# Designing an antibody Fv against the pyrin domain of zebrafish caspase a

Target, the caspase a pyrin domain of Danio rerio: HLQDALSNIGADNLRRFQSRLGDRKQEPRVRKSTIEKLKDEIDLVDLLVNTFTSDAVSVTVDILRGIKCNAVAE

Starting Fv: VH: EVQLVQSGAEVKKPGSSVKVSCKASGYTFRFDIISWVRQAPGQGLEWMGEILRKTSSAYYAQKFQGRVTITADESTSTAYMELSSLRSEDTAVYYCARDNLALGAFDYWGQGTLVTVSS VL: NFMLTQPHSVSESPGKTVTISCTRSSGSIGDSDVQWYQQRPGSAPTTVIYRNSNRYSGVPDRFSGSIDSSSNSASLTISGLKTEDEADYYCQSQDRSLDDEVFGGGTKLTVL

Modelled complex:
């Protein structure tokens, strides 16, 4: 599940994940201010689901691969 | 159906404060952002700030930093905007609007609240 | 931070085409998506275009949006003008450095 995946990448990689999420050019895009309002991984999962809807898993996998967390992307 | 219902019009004196409410209904939410936008008579739209209701975390436009406070009460599905140290140029219609994260747009707006600041 | 500049007013006859411009003062128009809102007198704004060129649900296909990097601007184009299109139109984009929402000054469309 998305929450388990994001809990396992560690604080540095979570920060990289959030930075890459905010820098995406492909629609839909997430504002950096929205990311800064999040308090934990549960909020991040909620953001991903509400923004990307059915694509939430594929977008998460794409970002994880971009920050070199390929084992977790699986 | 999604509705944002705002409190009624207010007349205020300079130097006082106003607090406008915005009650959301018609959708299941754990994660929504409410923005506040004002419009002076005959003028354009001006963004004031926003709040993520789940965390009560707010962000304010630079122009209003220090004068505006945006809060939320999750138990009543209501957001509030309070503007202090009112001046005559704060006379405007104040809107709340939902930020639809999937669209990146304000998809539902409240009906607006006229705040008139006069002596 | 930047401003979005729109013409104060535009007018055109029913059945014709009008284009409303929205010019970004600094940085690139492509740095953030552009939205367009319609506001009829006495009413709250409604969404017309989101993310540069996507029509909001229920918006007729005679409304279209685009961006142009060479003029650093966005455009709302309305073809086949109808009298019900008479309204104020606002472009909007995010200042990603400040995370502020920026609205253009608005354009009054008159259909004569």

Numbering is sequential along each chain. Binder residues are marked HC (heavy chain) or LC (light chain); unmarked residues are the target's.

The site spans helices and loops, with basic residues (Arg29, Arg31, Lys32, Lys37, Lys39), acids (Glu27, Asp43, Asp46) and uncharged residues including Leu38, Leu47, Asn50 and Thr51. Every structure, gain, loss and tie here is estimated by computation, not measured. Each design modifies the reference, meaning the best design so far.

## HC p.Phe31Thr, LC p.Gln94Asp

Problem: The starting Fv has no reliably modelled position on the target. Do these replacements help?

Solution: The design is a poorer predicted binder. Its placement stays uncertain, so contacts offer no explanation.

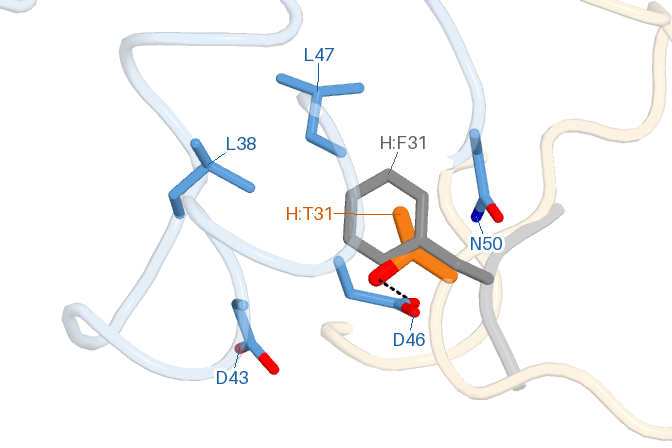
HC p.Phe31Thr near Leu38, Leu47 and Asn50, with the old side chain gray, the new orange and target residues blue. Dashes in these pictures mark polar contacts in a single prediction; some don't hold up in repeat predictions, and the text doesn't count them.

## HC p.Leu101Asp

Problem: With the leucine's contacts unknown, what does an acid in CDR-H3 do?

Solution: It gives a poorer predicted binder, again without a dependable pose. The position may prefer a nonpolar side chain.

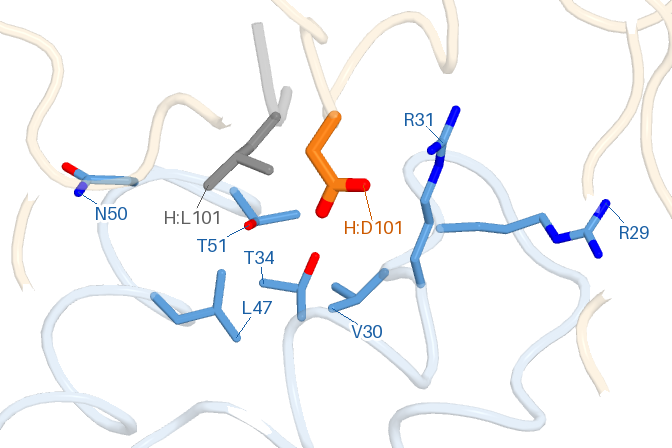
HC p.Leu101Asp near Arg31, Asn50 and Thr51.

## LC p.Asp31Glu, p.Asp33Ser, p.Gln94Glu

Problem: None of these residues has an established partner. What follows from redistributing the acids?

Solution: A far better predicted binder results and becomes the reference. LC Glu94 forms a salt bridge with Arg31, the LC Glu31 backbone hydrogen-bonds to Arg29, and LC Ser33 grazes Glu27. Pairing with Arg31 plausibly anchors the Fv, though no replacement is isolated.

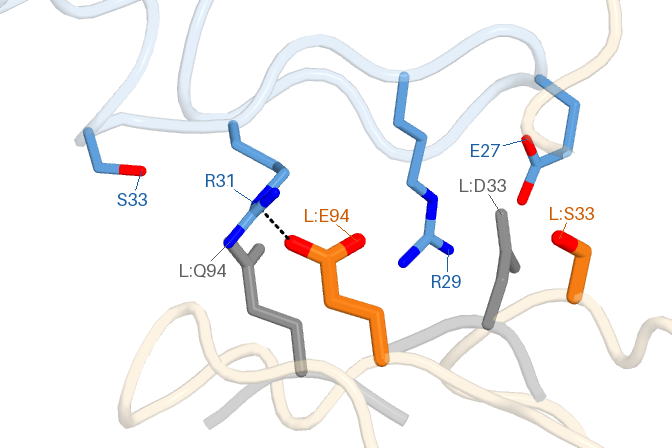
LC p.Gln94Glu and p.Asp33Ser with Glu27, Arg29 and Arg31.

## HC p.Phe29Asn

Problem: This phenylalanine makes no lasting target contact. Does an amide matter here?

Solution: Yes, the design is a better predicted binder and is carried forward. HC Asn29 hydrogen-bonds to Asn50, while HC Ile33 loosens from Thr34. A smaller, polar residue may suit this edge of the interface.

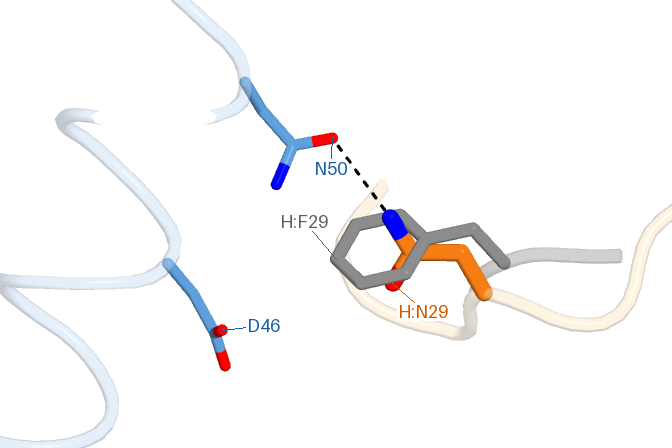
HC p.Phe29Asn with Asp46 and Asn50.

## HC p.Ile33Phe, p.Glu50Phe, p.Ser57Gln

Problem: HC Ile33 grazes Thr34, HC Glu50 pairs with Arg31 and Lys37, and HC Ser57 rests against Lys37. How do larger residues fare?

Solution: This is a far poorer predicted binder, with no reliable placement. Lost charge pairing and crowding are both plausible causes.

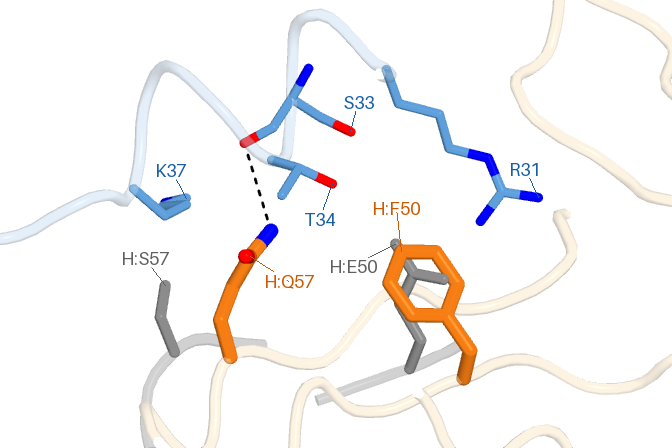
HC p.Glu50Phe and p.Ser57Gln with Arg31 and Lys37.

## HC p.Asp99Asn, p.Ala102Ile; LC p.Glu101Asp

Problem: HC Asp99 brushes Arg31, LC Glu101 pairs with it, and HC Ala102 skims Pro28, Asn50, Thr51 and Thr53. What happens?

Solution: The result is a poorer predicted binder. Both Arg31 contacts persist and HC Ile102 meets Thr53, but HC Leu101 loses its packing on Asn50. Added bulk may displace neighbours.

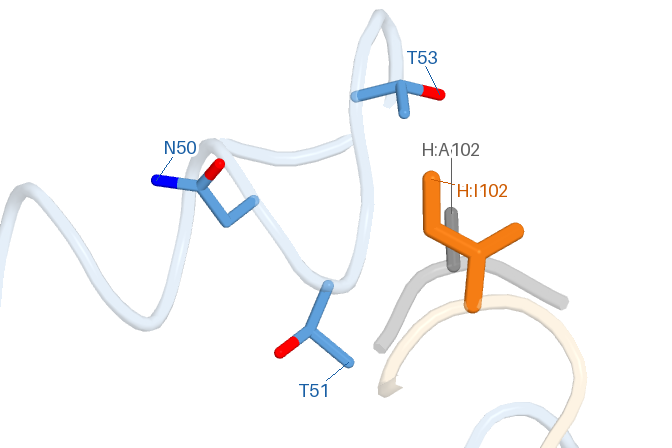
HC p.Ala102Ile with Asn50, Thr51 and Thr53.

## HC p.Thr55Arg, p.Leu101Glu; LC p.Glu101Tyr

Problem: HC Thr55 hydrogen-bonds to the Lys37 backbone, HC Leu101 lies against Asn50 and Thr51, and LC Glu101 pairs with Arg31. Does changing their charges help?

Solution: No, it yields a poorer predicted binder. HC Arg55 pairs with Asp40 and Asp43 but approaches positive Lys39. HC Glu101 retains only Thr51, and LC Tyr101 trades the salt bridge for a hydrogen bond and packing. The costs apparently outweigh the new pairs.

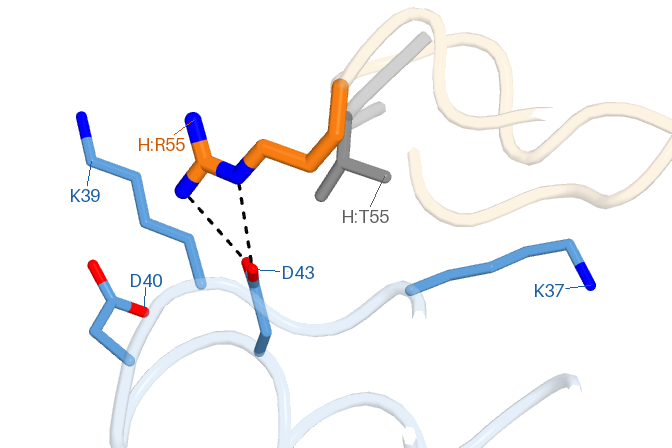
HC p.Thr55Arg with Lys39, Asp40 and Asp43.

## HC p.Lys54Asn, LC p.Glu31Gln

Problem: HC Lys54 bridges Asp43 and Asp46, and the LC Glu31 backbone bonds to Arg29. How do neutral amides compare?

Solution: They make a poorer predicted binder. The backbone bond survives, but HC Asn54 only hydrogen-bonds to Asp43. Losing the positive charge beside these acids is the likely cost.

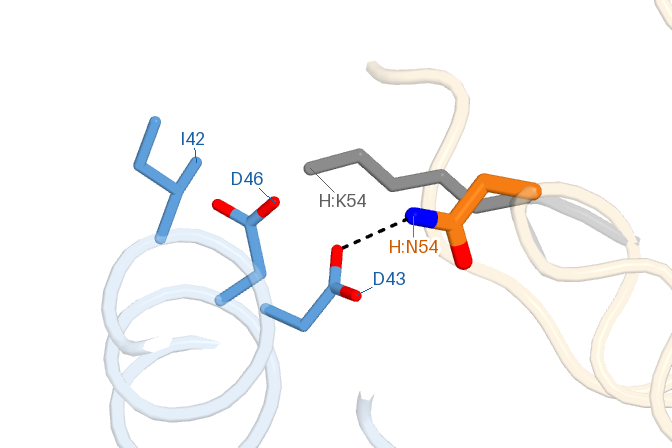
HC p.Lys54Asn with Ile42, Asp43 and Asp46.

## HC p.Asp32Glu

Problem: This aspartate has no consistent target partner. Does extra length count?

Solution: Predicted binding is essentially unchanged, and the reference stays. The glutamate finds no partner either, which probably explains the tie.

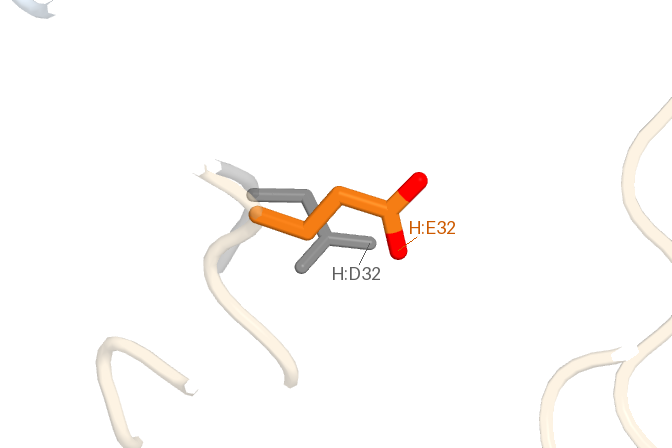
HC p.Asp32Glu, with no target residue close enough to draw.

## HC p.Thr55Lys, p.Leu101Pro; LC p.Glu94His

Problem: HC Thr55 touches Lys37 and Lys39, HC Leu101 touches Asn50 and Thr51, and LC Glu94 pairs with Arg31. What is the combined effect?

Solution: The Fv is a far poorer predicted binder and loses its defined pose. Lysine may repel Lys39, proline may distort CDR-H3, and histidine removes a negative partner for Arg31; their shares are unknown.

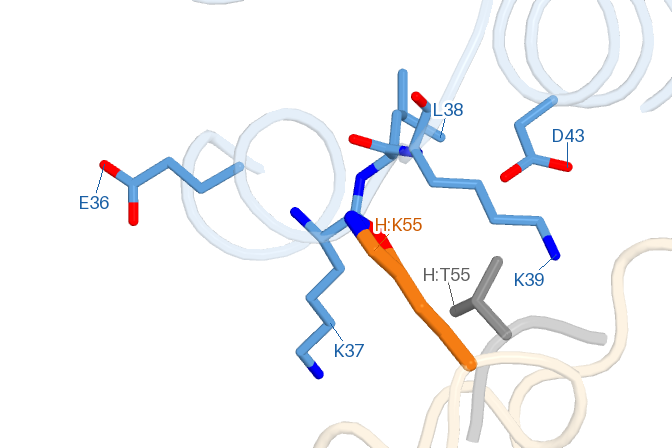
HC p.Thr55Lys with Lys37, Lys39 and Asp43.

## HC p.Asn29Ser, p.Glu50Asp; LC p.Ser32Asn

Problem: HC Asn29 bonds to Asn50, HC Glu50 bridges Arg31 and Lys37, and LC Ser32 lacks a stable contact. Do conservative replacements register?

Solution: They give a better predicted binder, the new reference. HC Asp50 keeps both bridges, HC Ser29 gives up its bond, and LC Asn32 grazes Arg29. LC Arg96 gains a bond to the Val30 backbone. The shorter acid may fit better, but is not tested alone.

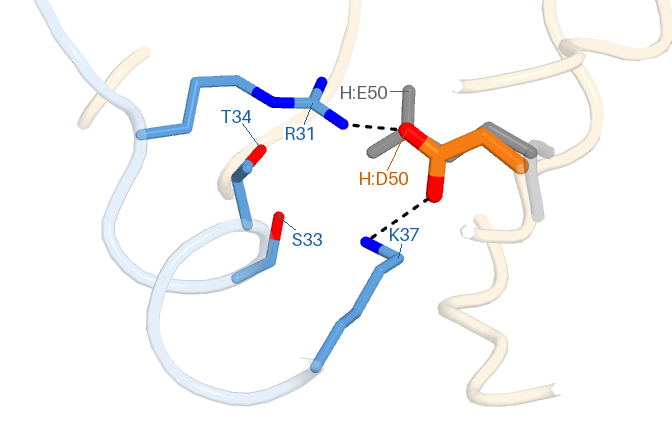
HC p.Glu50Asp with Arg31 and Lys37.

## HC p.Phe31Thr, LC p.Glu94Asn

Problem: HC Phe31 nestles among Leu38, Asp43, Asp46, Leu47 and Asn50, while LC Glu94 lies against Arg31. What do smaller polar residues do?

Solution: The design is a poorer predicted binder. HC Thr31 touches Asp46 and bonds to Asn50 but misses both leucines, and LC Asn94 scarcely reaches Arg31. Either loss could be responsible.

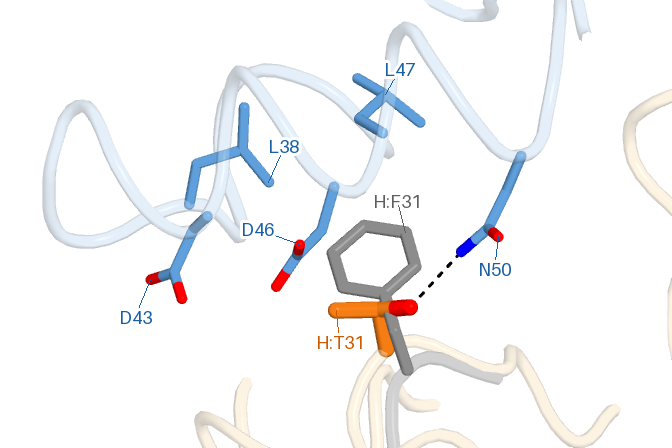
HC p.Phe31Thr with Leu38, Asp46, Leu47 and Asn50.

## HC p.Phe31Ile, p.Ser57Gly

Problem: HC Phe31 covers the leucine patch and HC Ser57 meets Lys37. Can isoleucine and glycine serve?

Solution: A poorer predicted binder results. HC Ile31 misses Leu38 and Asp43, and HC Gly57 hardly meets Lys37. Hydrophobicity without the ring's reach may be insufficient.

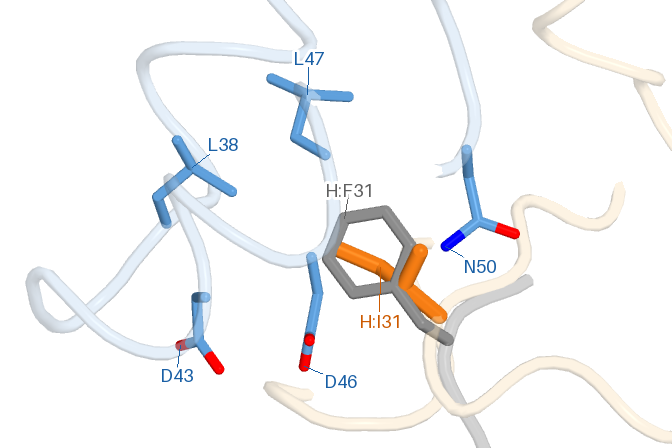
HC p.Phe31Ile with Leu38, Asp43 and Leu47.

## HC p.Phe31Ile, p.Asp50Glu, p.Ala102Arg

Problem: The old residues respectively cover the leucine patch, bridge Arg31 and Lys37, and skim the surface around Thr51. How does this combination fare?

Solution: It is a far poorer predicted binder. HC Glu50 keeps its bridges and HC Arg102 lies against Thr51 and Thr53, but HC Ile31 misses Leu38 and HC Lys54 loses both acid partners. Several disturbances probably add up.

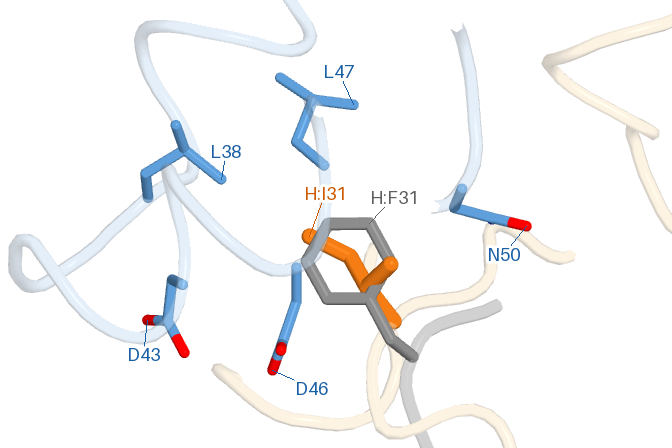
HC p.Phe31Ile with Leu38, Asp43 and Asp46.

## LC p.Arg96Tyr

Problem: This arginine bonds to the Gly22 and Val30 backbones but sits against like-charged Arg29. Is tyrosine preferable?

Solution: It is a comparable predicted binder and is not retained. LC Tyr96 packs against Arg29 and Arg31; that and reduced repulsion may offset the lost hydrogen bonds.

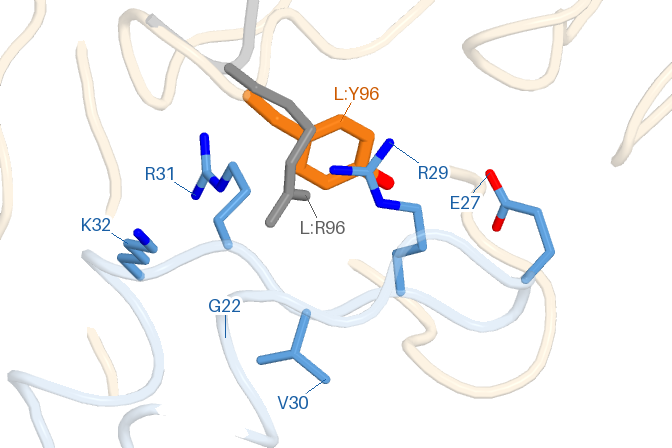
LC p.Arg96Tyr with Gly22, Arg29, Val30 and Arg31.

## HC p.Ala102Leu

Problem: The alanine lightly contacts Pro28, Asn50, Thr51 and Thr53. Is there space to fill?

Solution: Leucine makes a slightly poorer predicted binder. It reaches Thr53, but the LC Asp99 backbone loses its bond to Arg31. Bulk here may nudge the wider interface.

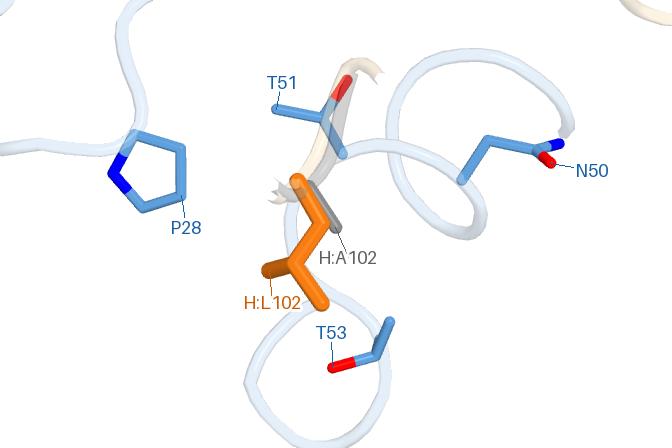
HC p.Ala102Leu with Pro28, Asn50, Thr51 and Thr53.

## HC p.Phe31Ile, p.Asp50Glu, p.Ala102Ser

Problem: Contacts with the leucine patch, Arg31, Lys37 and the Thr51 surface are again involved. What happens with serine at HC 102?

Solution: This too is a far poorer predicted binder. HC Ser102 touches Thr51 and bonds backbone to backbone with Asn50, HC Glu50 keeps its bridges, and HC Ile31 again misses Leu38. Suspicion falls on the recurring HC Ile31 and HC Glu50 pair.

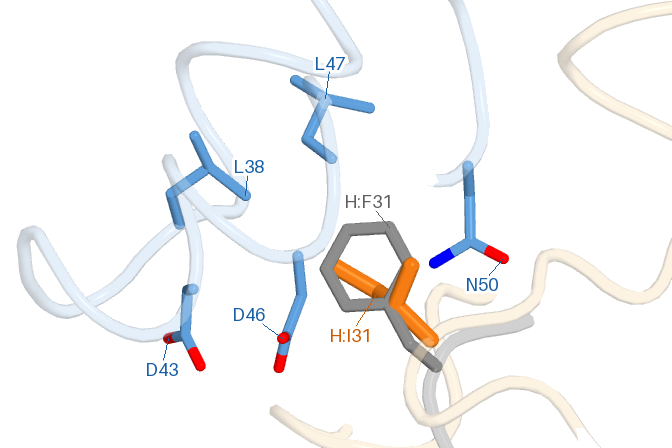
HC p.Phe31Ile with Leu38, Leu47 and Asn50.

## HC p.Ser57Asp

Problem: The serine rests against Lys37. Does a negative charge help?

Solution: The design is a similar predicted binder, so the reference stands. HC Asp57 keeps that contact and pairs with Lys39, perhaps only repaying the cost of shedding water.

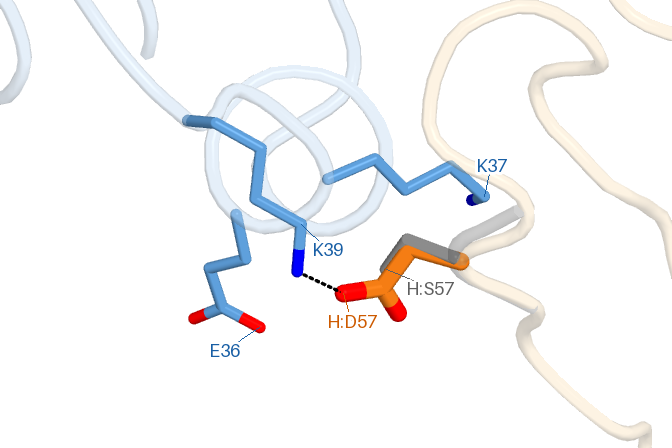
HC p.Ser57Asp with Glu36, Lys37 and Lys39.

## HC p.Arg53Ile, LC p.Asp100Glu

Problem: HC Arg53 has no persistent target contact, and LC Asp100 only brushes Arg31. Do these replacements matter?

Solution: They produce a slightly better predicted binder, which becomes the reference. Contacts are unchanged and do not explain the gain.

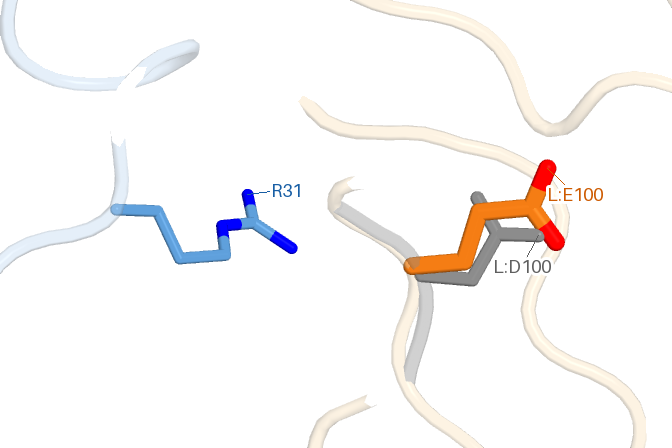
LC p.Asp100Glu with Arg31.

## What the predictions favor

The best design overall: VH: EVQLVQSGAEVKKPGSSVKVSCKASGYTSRFDIISWVRQAPGQGLEWMGDILIKTSSAYYAQKFQGRVTITADESTSTAYMELSSLRSEDTAVYYCARDNLALGAFDYWGQGTLVTVSS VL: NFMLTQPHSVSESPGKTVTISCTRSSGSIGENSVQWYQQRPGSAPTTVIYRNSNRYSGVPDRFSGSIDSSSNSASLTISGLKTEDEADYYCQSEDRSLDEEVFGGGTKLTVL

It carries HC Ser29, Asp50 and Ile53 with LC Glu31, Asn32, Ser33, Glu94 and Glu100. It is a far better predicted binder than the start, with a confidently modelled interface.

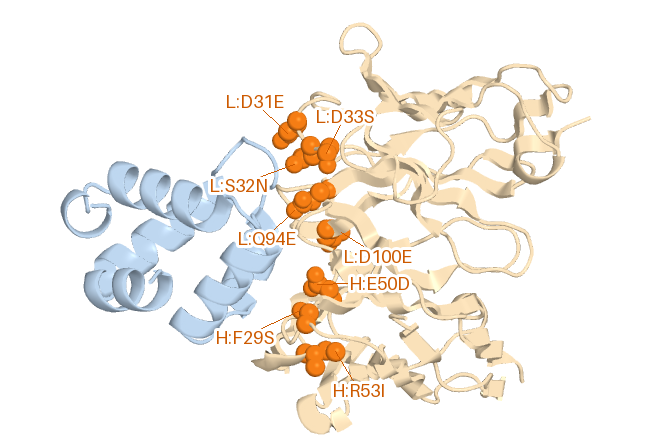
The final complex, with the target pale blue, the binder pale orange and side chains differing from the start as orange spheres.

The predictions favor acids around Arg31, at HC 50, LC 94 and LC 101. HC 50 also pairs with Lys37 and seems best as aspartate. They favor lysine at HC 54 facing Asp43 and Asp46, phenylalanine at HC 31 over Leu38 and Leu47, and leucine at HC 101 against Asn50 and Thr51. Threonine appears to suit HC 55, a small polar residue HC 29, and alanine HC 102.

Although much of the evidence comes from combined replacements, it argues against neutralizing those central charge pairs, shrinking HC Phe31, enlarging HC Ala102, placing a positive charge at HC 55 beside Lys39, or putting an acid or proline at HC 101.